Mutating a minibinder against a bacterial DUF4123 protein

The starting design is a helical minibinder of 76 residues that sits against a bacterial DUF4123 domain-containing protein, mainly through its first and third helices. All structures and binding effects described here are calculated, and none has been measured.

Target: MSELLPELAGVEYWMLTDKIRYPKVMQLAYQHEAAPELADLFINSPFAYLMPQSPVIFRLRHDSSLLPIWQNDSLWRSSAVIFACQAGAFDTLKQHLLALLQPRILGRQTIFRYYSNQTLDPLYSELDADDRDTLLGPASALCWTSQQGEIRSLKHTPKAVESYSFNSAVFSKWI

Starting design: MSREELLDLFEDLIFVIPPAAHEGAVEDLEDYLEAMLRIIEALRSGDPSDPFYKPILKEAQEFYNQLRYALAEARR

The predicted pose of the binder on its target:
Amino acid sequence: MSELLPELAGVEYWMLTDKIRYPKVMQLAYQHEAAPELADLFINSPFAYLMPQSPVIFRLRHDSSLLPIWQNDSLWRSSAVIFACQAGAFDTLKQHLLALLQPRILGRQTIFRYYSNQTLDPLYSELDADDRDTLLGPASALCWTSQQGEIRSLKHTPKAVESYSFNSAVFSKWI
Amino acid sequence: MSREELLDLFEDLIFVIPPAAHEGAVEDLEDYLEAMLRIIEALRSGDPSDPFYKPILKEAQEFYNQLRYALAEARR
Repeated sequence: MSELLPELAGVEYWMLTDKIRYPKVMQLAYQHEAAPELADLFINSPFAYLMPQSPVIFRLRHDSSLLPIWQNDSLWRSSAVIFACQAGAFDTLKQHLLALLQPRILGRQTIFRYYSNQTLDPLYSELDADDRDTLLGPASALCWTSQQGEIRSLKHTPKAVESYSFNSAVFSKWI
Repeated sequence: MSREELLDLFEDLIFVIPPAAHEGAVEDLEDYLEAMLRIIEALRSGDPSDPFYKPILKEAQEFYNQLRYALAEARR
């Protein structure tokens, strides 16, 4: 049961949810905590002009009662991803998540909505190691659900990203 | 058009319309106008009892209005 988000010393989990697709996430987060650690991703960023459409990110305990709700709601699970990072690394994670939205894919500047399982799930098994490192960056893990509701994850050793470029062959089907 | 395909197209447009409007990119804005009208029509024909469609339709109408204004400005 707890294998979904293992309890690891010094690790925080952050769920990023597409608020356009699943606006109920705001109600759910506040129903489960009086003062959730929650922010719009776009605040104080180059995307601030899109604040009404910002995805929301909030801290999620490894044993949160929101996890079974997320997994069993087909709209929520298709609209959210969970990142793991070291405690205290949230500002670094936030900057990474903003940079991931407009990478170069096969040399072309593009929009990459990595928090949609429609985008992420077809790609993950065919990413090369450099692209996997770029996707996760300062995060130690990324968790999402398949279209069938299966929990999937990528893990790596956190590292800084020098260039937000994706070059795996799988991306040629994207263009 | 499936519900997921419609959302993906709409969310891509959200990211591209404001920069195109800022740059006055008339041909891009004209293409986006056609795409937005198709999205709005699909949302209007959705099941009104499904709570999914009404909030998305509102957002799409707001971007459509922004796009029409931006196109008028770009043509001046």

On the binder's first helix, E4 forms a salt bridge with target R21, while D8 and D12 pair with target R113. Binder E11 lies against target I20 and R113, near the target's acidic D18. Further along, binder F15 rests among target F42, F47, L50, I111 and R113, and binder P18 and P19 meet target Y49. From the third helix, I56 touches target I20, and E59 and F63 reach target Q53.

1. Binder E59 hydrogen-bonds to target Q53. What does E59Q do? Predicted binding is improved, and this mutant becomes the best design so far. Q59 keeps the same hydrogen bond, so the contacts do not explain the gain. Possibly a neutral amide is easier to shield from water than a charged carboxylate.

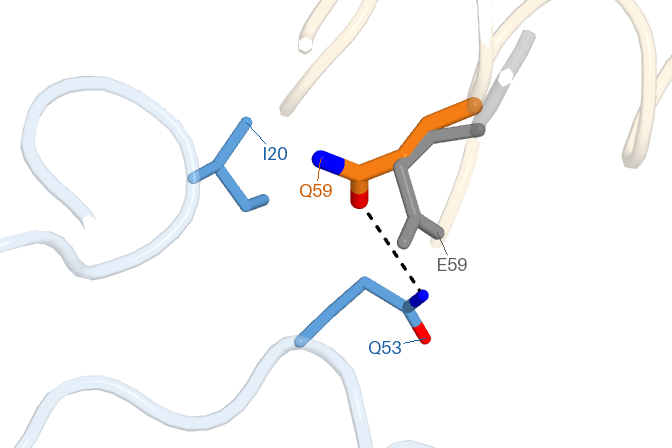
E59Q near target I20 and Q53, with the old side chain gray, the new one orange and target residues blue. The close-ups each come from a single predicted structure, whose polar contacts are dashed; a bond that most other predictions lack is treated as absent in the text.

2. Binder E4 pairs with target R21 and touches Q118, L7 grazes R21 and R113, D8 bonds to R113, and F52 lies against R21 and L75. How do E4T, L7K, D8N and F52Y fare together? The mutant is predicted to bind far worse, with no reliable placement on the target, and is dropped. Removing two acids and adding a lysine beside the target's arginines is a plausible cause, though no single mutation can be blamed.

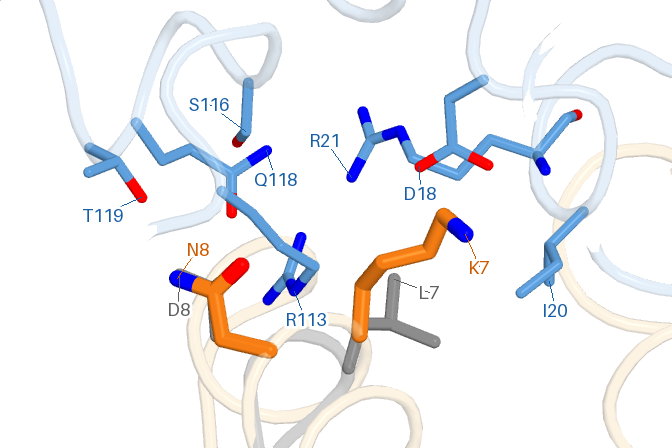
L7K and D8N, overlaid on the earlier design's pose, near target R21, R113 and Q118.

3. Binder D8 and D12 form salt bridges with target R113, and D12 also touches I111. Binder I14 contacts target Q53, to which Q59 hydrogen-bonds. What follows from D8E, D12E, I14Y and Q59T? Predicted binding is greatly reduced, and the E59Q design stays. The mutant has no dependable pose to inspect. Its charges are preserved, so shape may be at fault: longer acids, a bulky tyrosine, or a threonine too short to reach Q53.

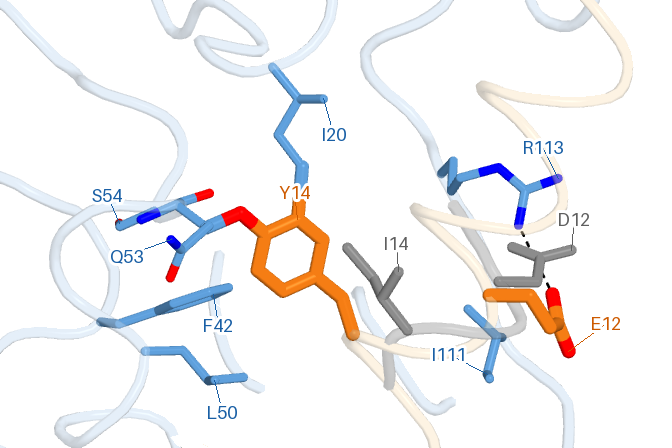
I14Y and D12E with target I20, L50, Q53, I111 and R113.

4. Binder F15 nestles among target F42, F47, L50, I111 and R113 and makes a backbone hydrogen bond to Y49, while binder D12 meets I111 and R113. What happens with D12V and F15W? The modelled interface deteriorates sharply, leaving the binder's position uncertain, and neither mutation is kept. Valine cannot form a salt bridge, and tryptophan may be too large for the pocket. Either could account for the result.

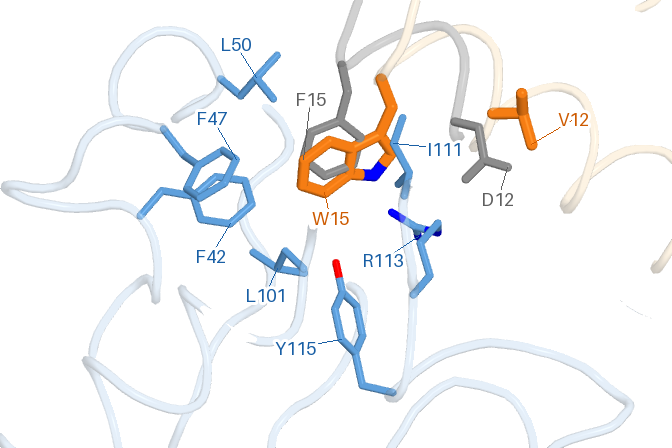
F15W and D12V with target F42, F47, L50, I111 and R113.

5. Binder E4 pairs with target R21, and E11 pairs with R113 while lying near I20 and the like-charged D18. Binder P18 and F63 touch target Y49 and Q53, respectively. What is the effect of E4K, E11K, P18F and F63L? The set is predicted to impair binding severely and is discarded. No trustworthy pose emerges. Lysine at 11 might suit target D18, but both new lysines would face arginines, and repulsion probably contributes.

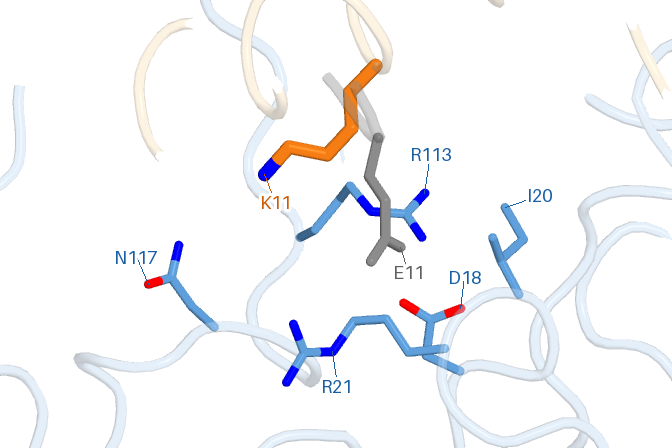
E11K with target D18, I20, R21 and R113.

6. Binder I17 has no stable contact with the target, and its neighbour P18 leans on target Y49. Where do I17G and P18A lead? This mutant is predicted to bind better and becomes the best design so far. A18 touches both Y49 and L50, while G17 still makes no lasting contact. Binder I14, H22 and I56 gain contacts with target I20, Y49 and R21, respectively. In exchange, binder D8 loses its salt bridge, and F15 loses target F47 and its backbone bond to Y49. Replacing a proline, which disrupts helical hydrogen bonding, may let the helix settle differently, but the glycine could also contribute.

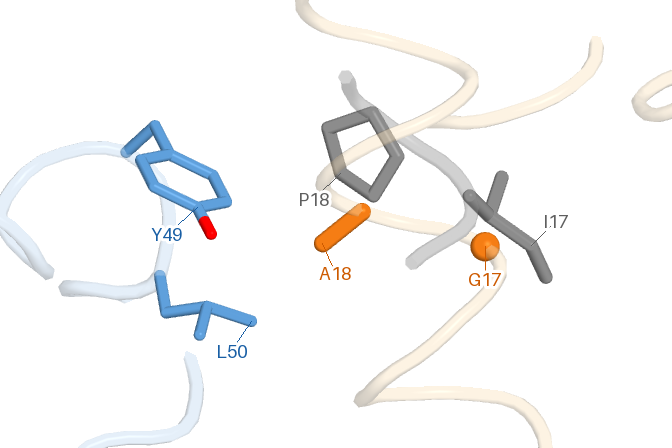
P18A and I17G with target Y49 and L50.

7. Binder E11 still sits by target D18, I20 and R113, and F15 now contacts L50, I111 and R113. What do E11F and F15Y bring? Predicted binding is much reduced, with no well-defined pose, so the design from mutant 6 stands. Phenylalanine at 11 gives up a salt bridge, and tyrosine at 15 would put a hydroxyl into largely nonpolar surroundings. This mutant cannot separate the two effects.

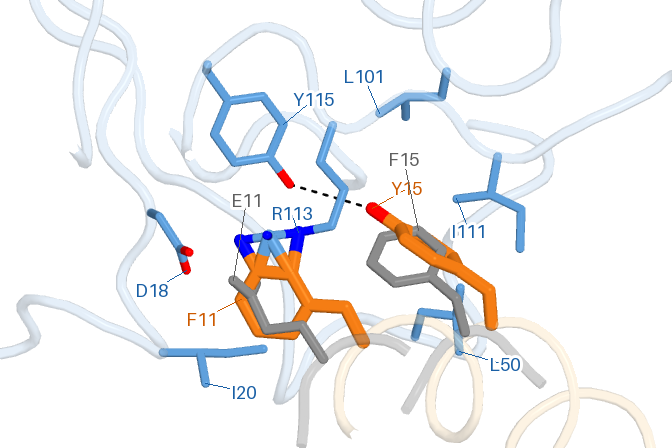
F15Y and E11F with target I20, L50, I111, R113 and Y115.

8. Binder D8 now only brushes target R113, whereas E11 forms a salt bridge with it. How does the design respond to D8E and E11L? It is predicted to bind far worse, and the pair is set aside. Yet E8 forms salt bridges with target R21 and R113, and L11 lies against I20, R21 and R113. These reasonable-looking contacts do not explain the loss, and they show that extra salt bridges need not make a better design.

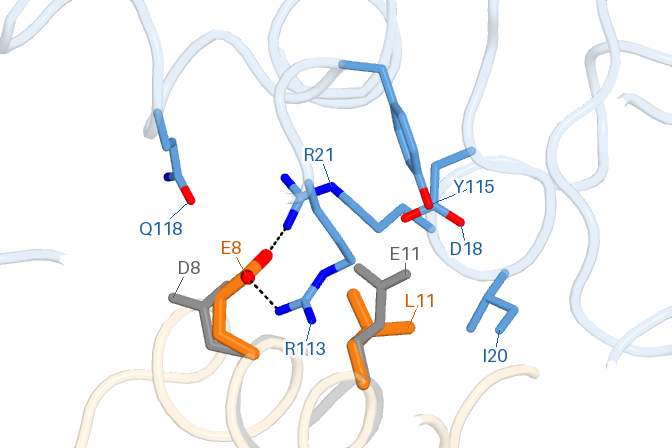
E11L and D8E with target I20, R21 and R113.

9. Binder H22 rests against target Y49. What does H22M do on its own? Predicted binding is reduced, so histidine stays in the best design so far. M22 also touches Y49, but contacts change elsewhere. Binder I14, F15 and A18 lose target I20, R113 and L50, respectively, while F15 gains F47 and binder I56 gains I20. The cost may come from this resettling along the first helix.

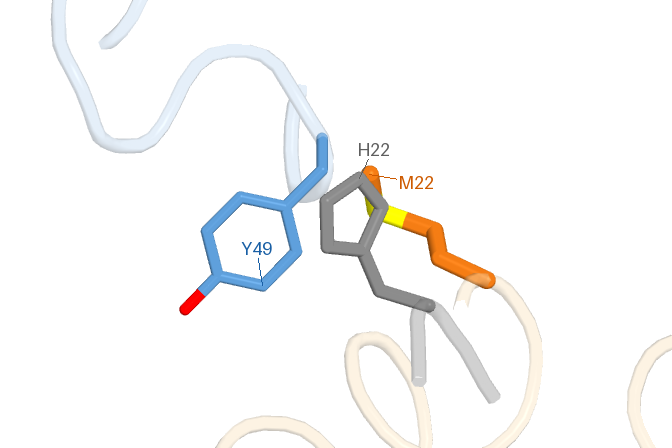
H22M beside target Y49.

10. Binder E11 and D12 both form salt bridges with target R113. What comes of E11N and D12E? The modelled interface deteriorates badly, the binder finds no convincing position, and both mutations are dropped. Asparagine removes one charge without adding much nonpolar surface, and glutamate moves the other. Together they may loosen the hold on R113 with nothing to compensate.

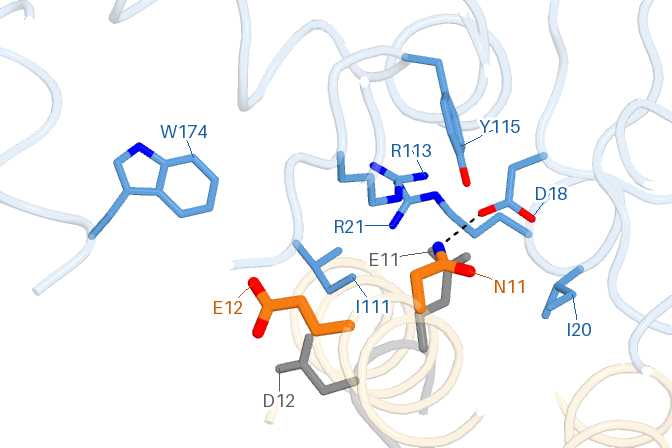
E11N and D12E with target D18, I20, I111 and R113.

11. Binder E11 lies by target D18, I20 and R113, I14 touches I20 and Q53, H22 touches Y49, and E62 has no persistent contact. How do E11F, I14M, H22M and E62Q work out? Predicted binding is greatly improved, and all four are carried forward. The pose shifts. F11 lies against target I111, R113 and Y115, M14 adds L50 to its contacts, M22 stays on Y49, and Q62 skims P52 and Q53. Binder D8 regains its salt bridge with R113 and L7 meets that arginine, while binder D12 and F15 lose it. Binder P19 leaves target Y49, and binder R3 approaches the like-charged R21.

The gain plausibly comes from covering more nonpolar surface and removing an acid near target D18, although no mutation is isolated. Context matters, since H22M alone was unfavorable. E11F also appeared in mutant 7, which casts suspicion on its partner there, F15Y.

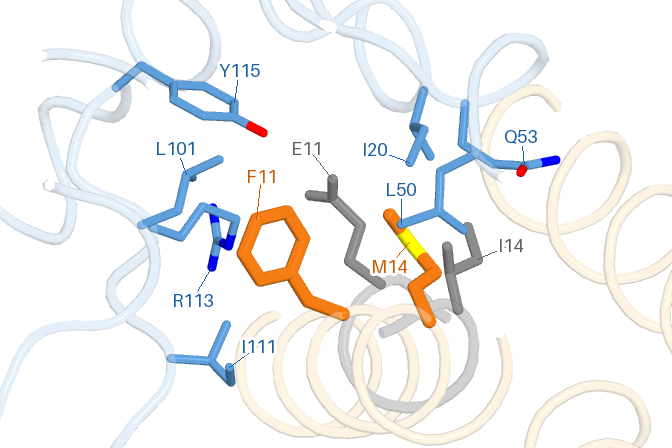
E11F and I14M with target I20, L50, Q53, I111, R113 and Y115.

12. Binder F11 contacts target I111, R113 and Y115, while F15 contacts F47, L50, L101 and I111. What results from F11Y and F15L? The pair is predicted to impair binding greatly and is not kept. Y11 hydrogen-bonds to target D18 and touches I20 and R113, leaving I111 and Y115. L15 keeps F47 and I111 and gains R113, but loses L50 and L101. Binder P51 also parts from target L75. The new hydrogen bond apparently cannot repay the lost nonpolar contact.

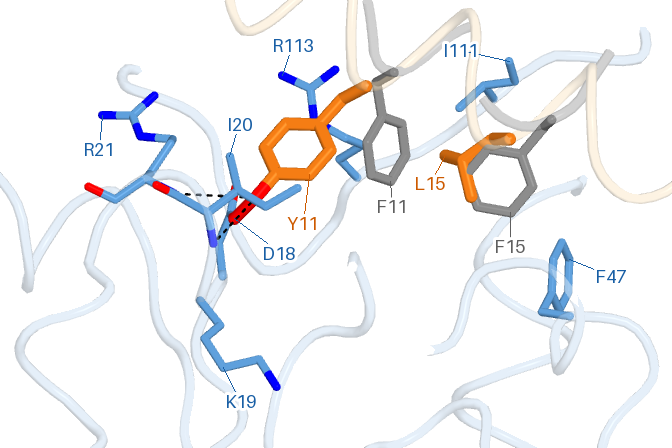
F15L and F11Y with target D18, I20, F47, I111 and R113.

13. Binder L6 makes no regular target contact, F11 lies on target I111, R113 and Y115, and D12 grazes I111. Binder Q66 hydrogen-bonds to target Q53 and the Y49 backbone and touches P52. What about L6I, F11E, D12N and Q66A? The mutant is predicted to bind far worse and has no reliable pose, so mutant 11 remains the best design so far. Losing the ring at 11 and the hydrogen-bonding side chain at 66 are the likeliest causes.

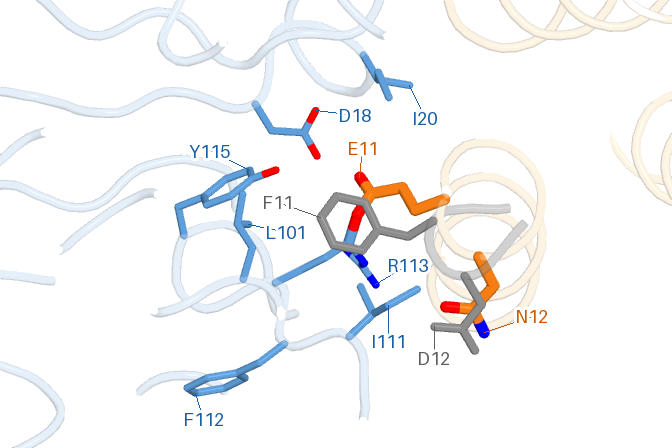
F11E and D12N with target D18, I111, R113 and Y115.

14. Binder F11 has the same neighbours, K54 has no steady partner, F63 covers target L50 and Q53, and L67 lightly touches Y49. How do F11D, K54A, F63V and L67H compare? Predicted binding is sharply reduced, and the set is discarded. In a shifted pose, D11 pairs with target R113 but sits near the acidic D18 and misses I111 and Y115. V63 loses target L50, as does binder A18. A54 stays clear of the target, and H67 hydrogen-bonds to Y49 and touches L50. The new polar contacts seem a poor trade for two aromatic rings.

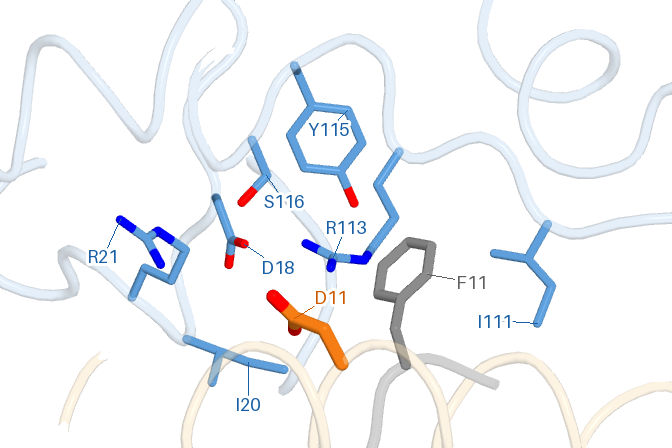
F11D with target D18, I111, R113 and Y115.

15. Binder D28, on the second helix, has no stable target contact, and F63 lies against target L50 and Q53. What do D28T and F63V do? The modelled interface deteriorates greatly, with no credible pose, and neither is adopted. F63V is the likelier cause, since valine lost L50 in mutant 14, but D28T could disturb the binder's own fold.

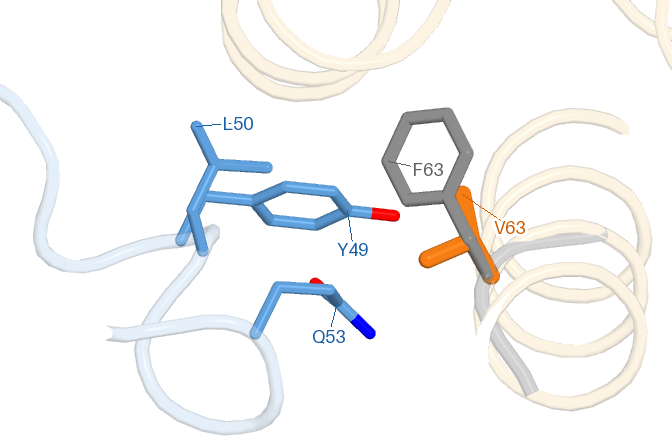
F63V, overlaid on the earlier design's pose, with target Y49, L50 and Q53.

The best design overall is mutant 11, which carries E11F, I14M, I17G, P18A, H22M, E59Q and E62Q. It is predicted to bind far better than the starting design, and its interface is modelled with confidence.

Final design: MSREELLDLFFDLMFVGAPAAMEGAVEDLEDYLEAMLRIIEALRSGDPSDPFYKPILKQAQQFYNQLRYALAEARR

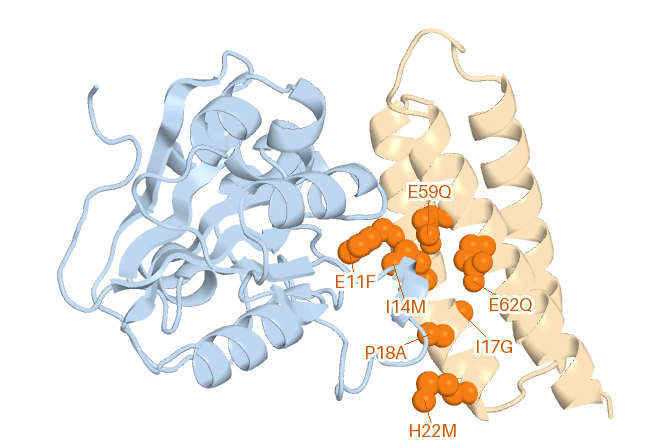
The final complex, with the target pale blue, the binder pale orange and side chains that differ from the start as orange spheres.

The predictions favor a nonpolar centre on the binder's first helix: phenylalanine at 11 against target I111, R113 and Y115, methionine at 14 against I20, L50 and Q53, and phenylalanine at 15 against F47, L50, L101 and I111. A small alanine at binder position 18 fits beside target Y49 and L50, and acids at 4 and 8 complement target R21 and R113. On the third helix, the favored arrangement has glutamines at 59 and 66 hydrogen-bonding to target Q53, with Q66 also bonding to the Y49 backbone, and phenylalanine at 63 covering L50.

The predictions argue against lysines facing the target's arginines, replacing binder F15, shrinking F63, and trading F11 for an acid or tyrosine. Only E59Q and H22M were tested alone, so most of these preferences are inferred from combinations of mutations.